# A nanobody against elongation factor 1-beta

The target is elongation factor 1-beta, a translation factor, from the TACK group of archaea. The sequence used may be a single domain of it.

Target sequence: MPAKVVATVKVLPEGDEVNLNELKEELKRALPSGLEIYRIDDEPIAFGLVALKVHVVMPADFEGGTSSLEDAFSKVKGVGQVEVELVRQVSL

The binder is a 115-residue nanobody whose binding loops are called CDR1, CDR2 and CDR3. Numbering runs sequentially along each chain rather than following an antibody scheme.

Starting design: QVQLVESGGGLVQAGGSLRLSCAASGFTVSNYIMAWYRQAPGKEREWVAAIFARSRYTKYADSVKGRFTISRDNAKNTVYLQMNSLKPEDTAVYYCYVDRDPSYWGQGTQVTVSA

Predicted complex (target, then binder):
Amino acid sequence: MPAKVVATVKVLPEGDEVNLNELKEELKRALPSGLEIYRIDDEPIAFGLVALKVHVVMPADFEGGTSSLEDAFSKVKGVGQVEVELVRQVSL
Amino acid sequence: QVQLVESGGGLVQAGGSLRLSCAASGFTVSNYIMAWYRQAPGKEREWVAAIFARSRYTKYADSVKGRFTISRDNAKNTVYLQMNSLKPEDTAVYYCYVDRDPSYWGQGTQVTVSA
């Protein structure tokens, strides 16, 4: 079985009026097939804004890598900024 | 690689106006939250204004609302701060900031408002 990695994706809403719970649900729906979100953490940042740290389990050989994940999330309504911060291997 | 270069600072009399520019390279400004901070002598650096990624949404510190306007020109990859009705308490070094990993600051541009 292919090795697995965890990608941590920082997602910022496009404005502070974006409902974060709705945004989390839209991100789950936009997740490419073959991937799994195992946790979303809230991280307060400046300007009264909260970033979502989305932790995604993916095969190490996933087609398109983290770029495919970034593209899928960036198309979600209410998403302003998407950035992969960390990719680490896991033993499953 | 990532670089933020501020310009447009200077000396101006109270009630005057200045426009600051922050020319960015190494990334596309519309994809990130861009902000202006300022630091007056002997004070902590403080947030002034922000423009949100992929939107027209802007936020301002209470002390500058109605006087300052942040804007973005995507074709020039540049963010602006229009400062009107300037007061002596607006005197500070103004910094451009981008919230990314890692975050980046410009070198700053001095604004001095004389009574």

The target site spans strands bearing Lys10, Leu12, Ile45, Leu49, Gln81, Glu83 and Glu85, and loops bearing Glu14, Gly15, Asp16 and Phe47. Every structure and outcome here comes from computation, and no affinity has been measured. Each round mutates the baseline, the best design so far.

## The flanks of CDR2 and the middle of CDR3

Round 1. Binder Lys59, in CDR2, forms a salt bridge with target Asp16, packs against target Phe47 and hydrogen-bonds to its backbone. Should we expect Lys59Arg to leave binding intact, or change it?

Prediction: It changes for the worse, and the baseline stays. The complex cannot be modelled reliably. Arginine keeps the charge, so its broader tip may be what fits poorly.

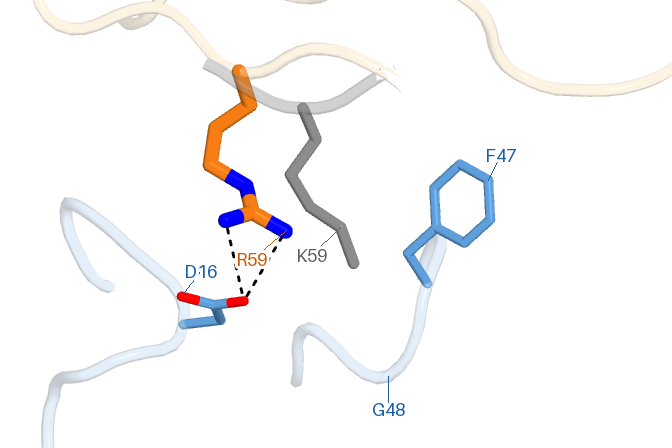
Lys59Arg beside target Asp16, Phe47 and Gly48, with the old side chain gray, the new one orange and target residues blue. The close-ups each come from a single predicted structure, whose polar contacts are dashed; only those that persist from model to model count as bonds in the text.

Round 2. Binder Arg100, in CDR3, only grazes target Gln81 and Glu83. Does Arg100Leu improve binding over the baseline?

Prediction: No, binding declines, and no dependable pose emerges. Arginine's charge may suit this acidic edge even without close contact.

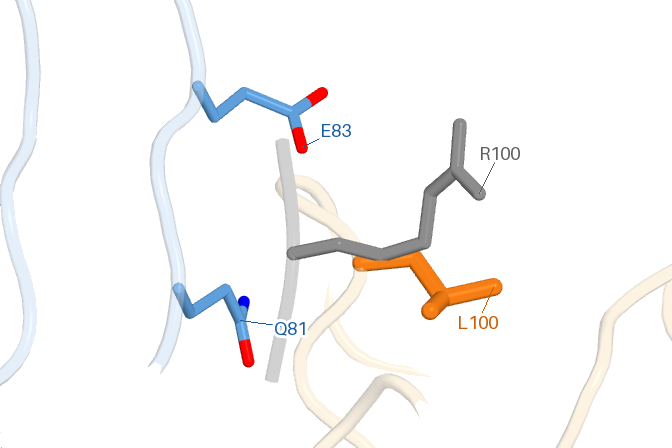
Arg100Leu near target Gln81 and Glu83.

Round 3. Arg100 remains, lightly brushing the same two target residues. How does Arg100Tyr alter recognition of the target?

Prediction: Recognition worsens, again with an uncertain pose. An aromatic ring is apparently no substitute for the charge, so arginine stays.

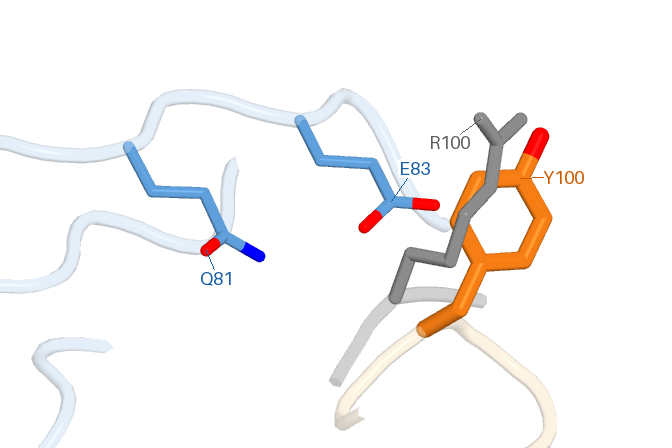
Arg100Tyr near target Gln81 and Glu83.

Round 4. Binder Phe52, in CDR2, rests against target Glu14, Gly15 and Leu49, while Lys59 holds target Asp16 and Phe47. Will Phe52Tyr/Lys59Asn preserve binding, or change it?

Prediction: Binding weakens, and the pair is dropped. Asparagine cannot make the salt bridge, but with paired mutations and no trustworthy pose, neither can be singled out.

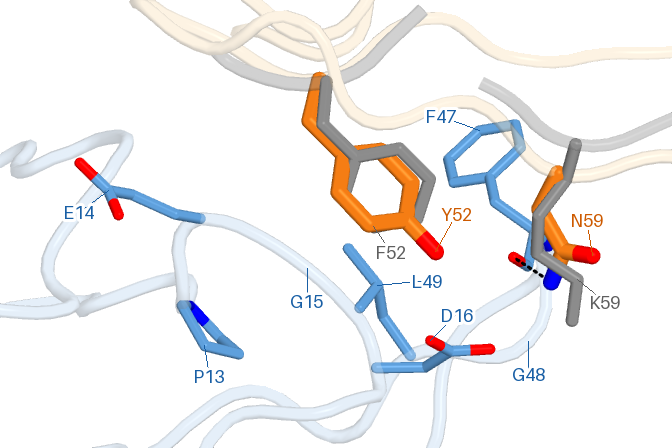
Phe52Tyr/Lys59Asn with target Pro13 to Asp16 and Phe47 to Leu49.

## Along CDR3 and at the tip of CDR2

Round 5. Binder Asp101 hydrogen-bonds through its backbone to target Glu83 and lies against target Glu85, a like charge. Does Asp101Ser bind better than the baseline?

Prediction: Yes, binding improves, and this becomes the baseline. Serine keeps both contacts and probably relieves the repulsion. The gain comes even though binder Ala53 and Arg54 stop packing on target Gly80, and binder Ser55 on target Glu14.

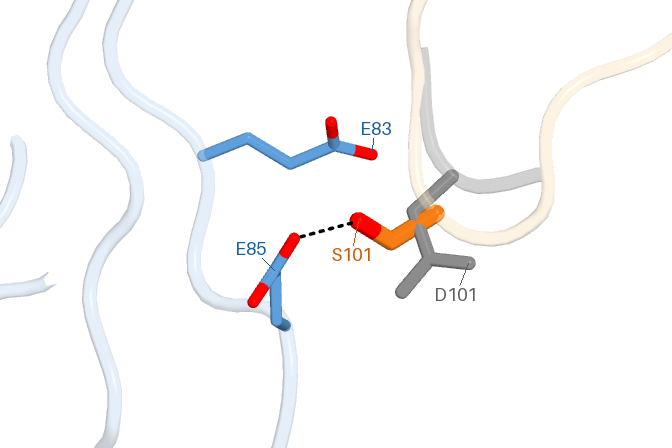
Asp101Ser beside target Glu83 and Glu85.

Round 6. Binder Arg54, in CDR2, hydrogen-bonds to the backbone of target Gly80. What does Arg54Gly do to recognition?

Prediction: Recognition worsens, so the baseline holds. The pose is unresolved, but losing that bond or loosening the loop could be costly in this design.

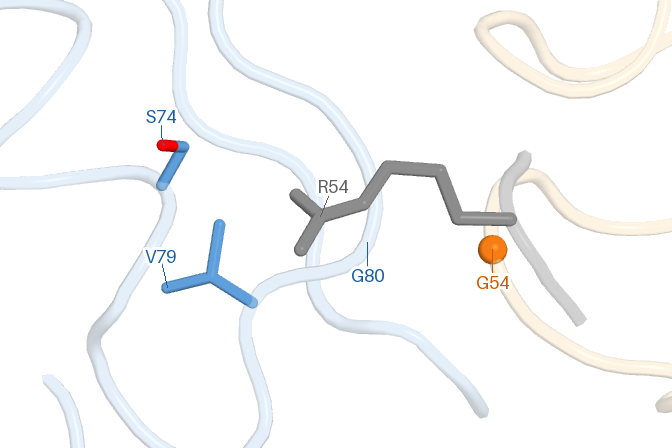
Arg54Gly near target Ser74, Val79 and Gly80.

Round 7. In the current baseline, binder Arg100 forms a salt bridge with target Glu83. Should Arg100Asn leave binding intact, or change it?

Prediction: It changes for the worse, with no reliable pose, and arginine stays. Greasy, aromatic and polar replacements all fall short, suggesting that the positive charge matters.

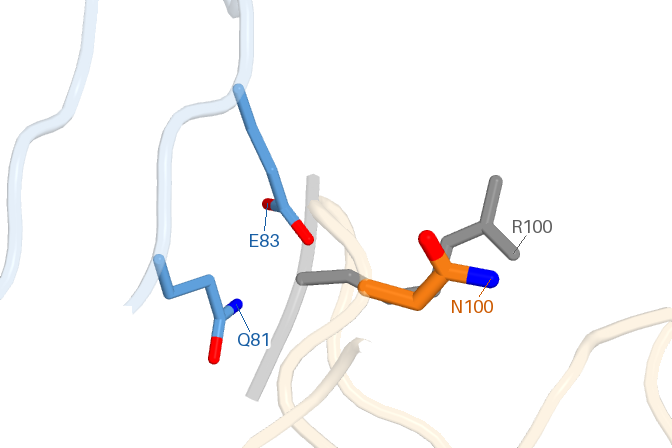
Arg100Asn near target Gln81 and Glu83.

Round 8. Binder Ser103, in CDR3, makes no lasting contact with the target. Does Ser103Asp improve on the baseline?

Prediction: No, binding is on a par, and serine is kept. Aspartate also stays clear of the target, which probably explains the tolerance. Elsewhere, binder Ala53 returns to target Gly80.

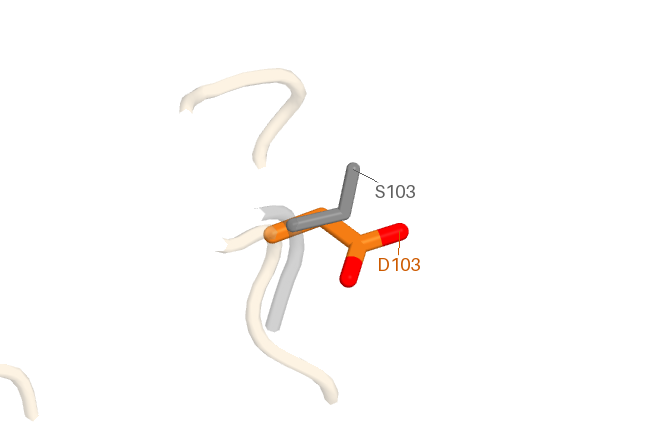
Ser103Asp, with no target residue close enough to draw.

Round 9. Binder Asp99, in CDR3, has a salt bridge with target Lys10 and a backbone hydrogen bond to target Gln81. How does Asp99Ile alter recognition?

Prediction: Recognition improves greatly, giving a new baseline. Isoleucine keeps the backbone bond and packs against target Ile45 and Phe47. Covering these hydrophobic groups is likely worth more than the salt bridge. Binder Ser101 now hydrogen-bonds to target Lys10 and binder Lys59 packs on target Asp16, while binder Ala35 loses touch with target Phe47.

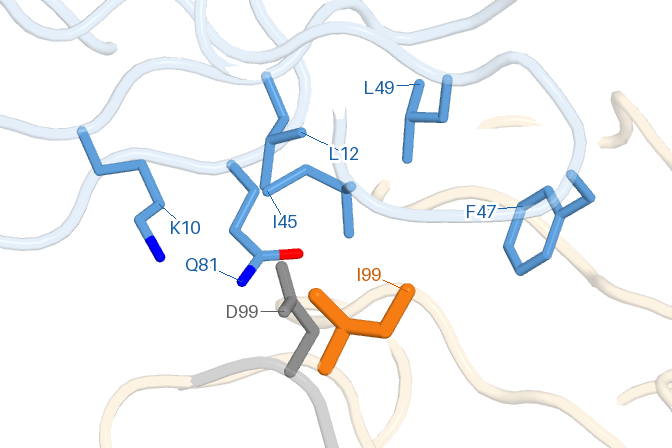
Asp99Ile among target Lys10, Leu12, Ile45, Phe47, Leu49 and Gln81.

## Against the target's loops and neighbouring strands

Round 10. Binder Phe52 still lies against target Glu14, Gly15 and Leu49. Will Phe52Trp preserve binding, or change it?

Prediction: Binding weakens, and the baseline stays. Tryptophan keeps those contacts, reaches target Phe47 and hydrogen-bonds to the backbone of target Pro13. The contacts do not explain the decline, though the larger ring may strain the fit.

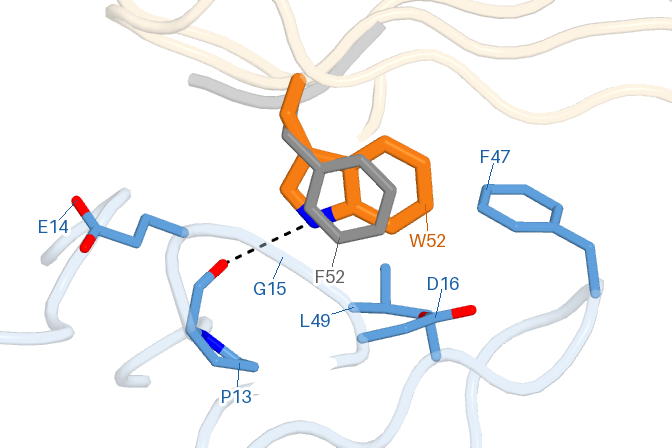
Phe52Trp with target Pro13 to Asp16, Phe47 and Leu49.

Round 11. Binder Ser101 hydrogen-bonds to target Lys10 and Glu85, and through its backbone to target Glu83. Does Ser101Asn improve binding?

Prediction: No, it is comparable, so serine remains. Asparagine loses the Lys10 bond, keeps the one to Glu83 and bonds to the Glu85 backbone, while binder Tyr57 picks up target Glu17. Either neutral polar residue seems to suit this spot.

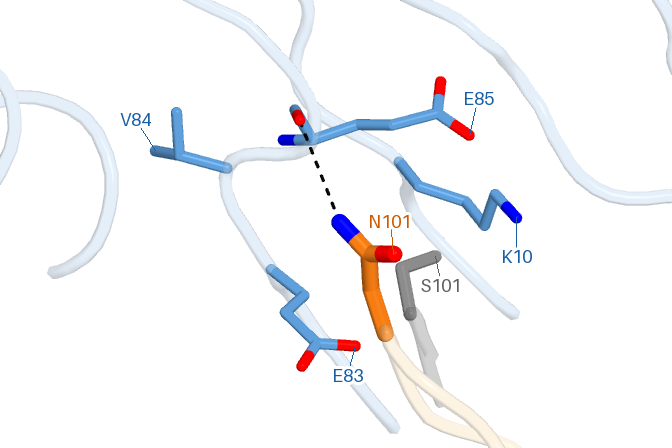
Ser101Asn beside target Lys10, Glu83, Val84 and Glu85.

Round 12. Binder Phe52 again starts against target Glu14, Gly15 and Leu49. How does Phe52Tyr alone affect recognition?

Prediction: Recognition improves, and tyrosine enters the baseline. It keeps the packing, adds target Phe47 and hydrogen-bonds to target Asp16, probably because its hydroxyl extends the reach with little extra bulk. This casts suspicion on Lys59Asn in round 4, although that baseline was different.

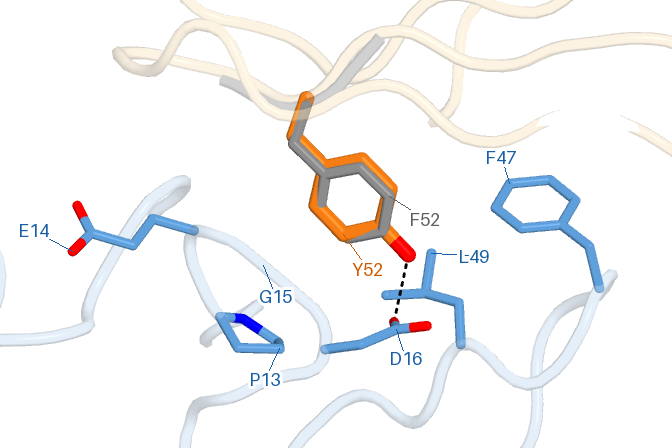
Phe52Tyr with target Pro13 to Asp16, Phe47 and Leu49.

Round 13. Binder Arg54 now only skims target Ser74 and Gly80, and binder Arg100 skims target Gln81 and Glu83. Should we expect Arg54Asn/Arg100Leu to leave binding intact, or change it?

Prediction: It becomes much worse, and both mutations are discarded. Asn54 packs on target Gly80, Leu100 hardly reaches target Lys10 and Glu83, and binder Ile99 loses target Phe47. Removing positive charge near an acidic surface may contribute. Round 2 makes Arg100Leu a suspect, but the effects are not separated here.

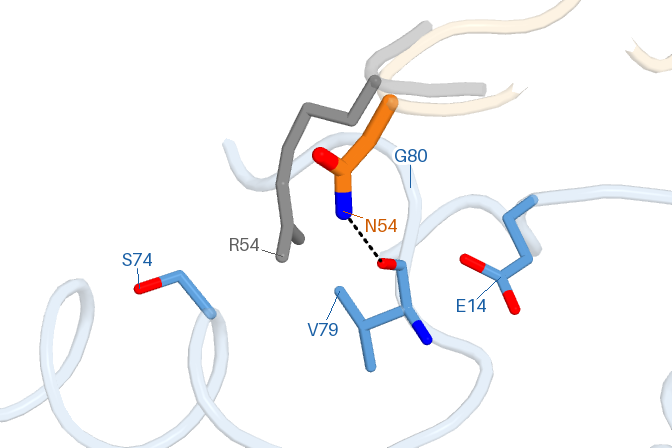
Arg54Asn, one mutation of the pair, near target Glu14, Ser74, Val79 and Gly80.

Round 14. Binder Tyr52 packs against target Glu14, Gly15, Phe47 and Leu49 and hydrogen-bonds to target Asp16. Does Tyr52His improve binding?

Prediction: No, binding declines sharply, and tyrosine stays. Histidine contacts only Glu14, packing on it and bonding to its backbone. The smaller, more polar ring seems unable to bridge to the hydrophobic patch.

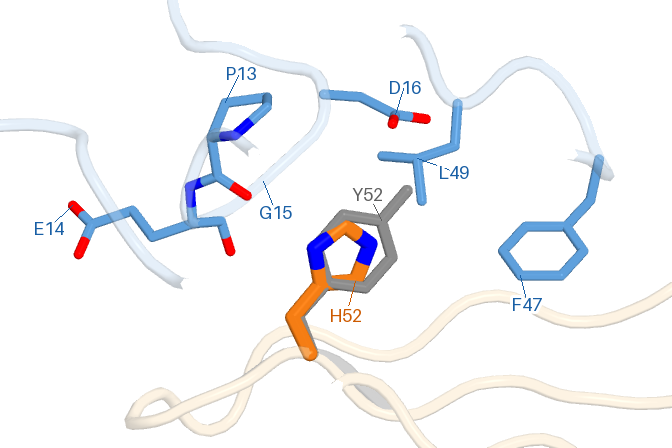
Tyr52His with target Pro13 to Asp16, Phe47 and Leu49.

Round 15. Binder Tyr57, in CDR2, lies on target Gly15 and Asp16 and hydrogen-bonds to the latter. How does Tyr57Phe alter recognition?

Prediction: Recognition is essentially unchanged, and the baseline stands. The packing survives without the hydrogen bond. The hydroxyl may be dispensable because binder Tyr52 and Lys59 also engage target Asp16.

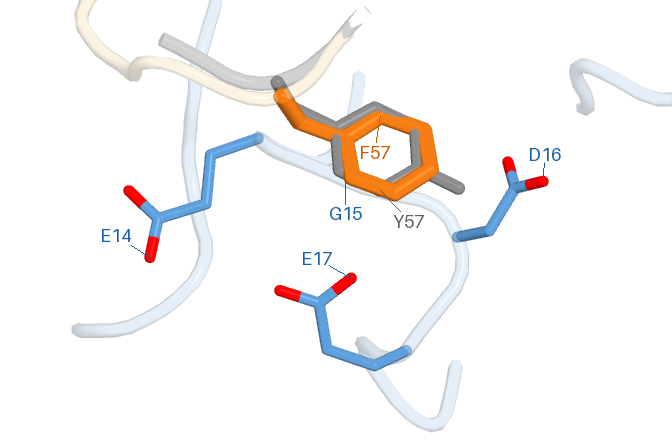
Tyr57Phe beside target Glu14, Gly15, Asp16 and Glu17.

Round 16. Binder Ile33, in CDR1, packs on target Leu12 and Leu49 and makes a backbone hydrogen bond to target Gln81. Binder Arg54 just brushes target Ser74 and Gly80. Will Ile33Val/Arg54Gly preserve binding, or change it?

Prediction: It changes for the better, and both mutations are kept. Valine retains the Leu49 and Gln81 contacts and trades Leu12 for target Phe47. Glycine makes only faint contact with target Glu14 and Gly80. Unlike in round 6, Arg54 has no hydrogen bond to lose, which may make its removal affordable. Neither mutation can be credited alone.

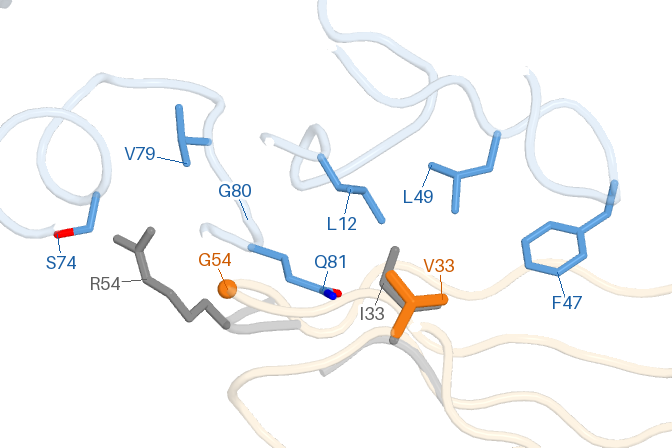
Ile33Val/Arg54Gly with target Leu12, Phe47, Leu49, Ser74 and Val79 to Gln81.

## The whole interface

The best design carries Ile33Val/Phe52Tyr/Arg54Gly/Asp99Ile/Asp101Ser. Its interface is modelled with confidence, and it is predicted to bind far better than the start.

Final design: QVQLVESGGGLVQAGGSLRLSCAASGFTVSNYVMAWYRQAPGKEREWVAAIYAGSRYTKYADSVKGRFTISRDNAKNTVYLQMNSLKPEDTAVYYCYVIRSPSYWGQGTQVTVSA

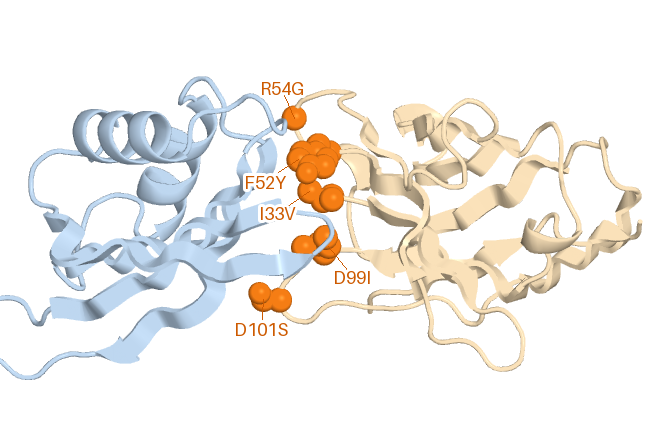
The final complex, with the target pale blue, the binder pale orange and side chains that differ from the start as orange spheres.

The predictions favor hydrophobic cover for target Ile45, Phe47 and Leu49. Binder Ile99 brings the largest gain, working alongside Val33, Ala50 and framework Trp47. The backbones of binder positions 33 and 99 hold target Gln81.

At the target's Glu14 to Asp16 loop, they favor tyrosine at binder position 52, lysine at 59, and tyrosine or phenylalanine at 57. Near target Glu83 and Glu85, they favor arginine at binder position 100 and serine or asparagine at 101. Glycine at 54 is supported only together with Val33 in the later design.

They argue against aspartate at binder positions 99 and 101, tryptophan or histidine at 52, and replacing Lys59 or Arg100, even when the latter seems to make little contact.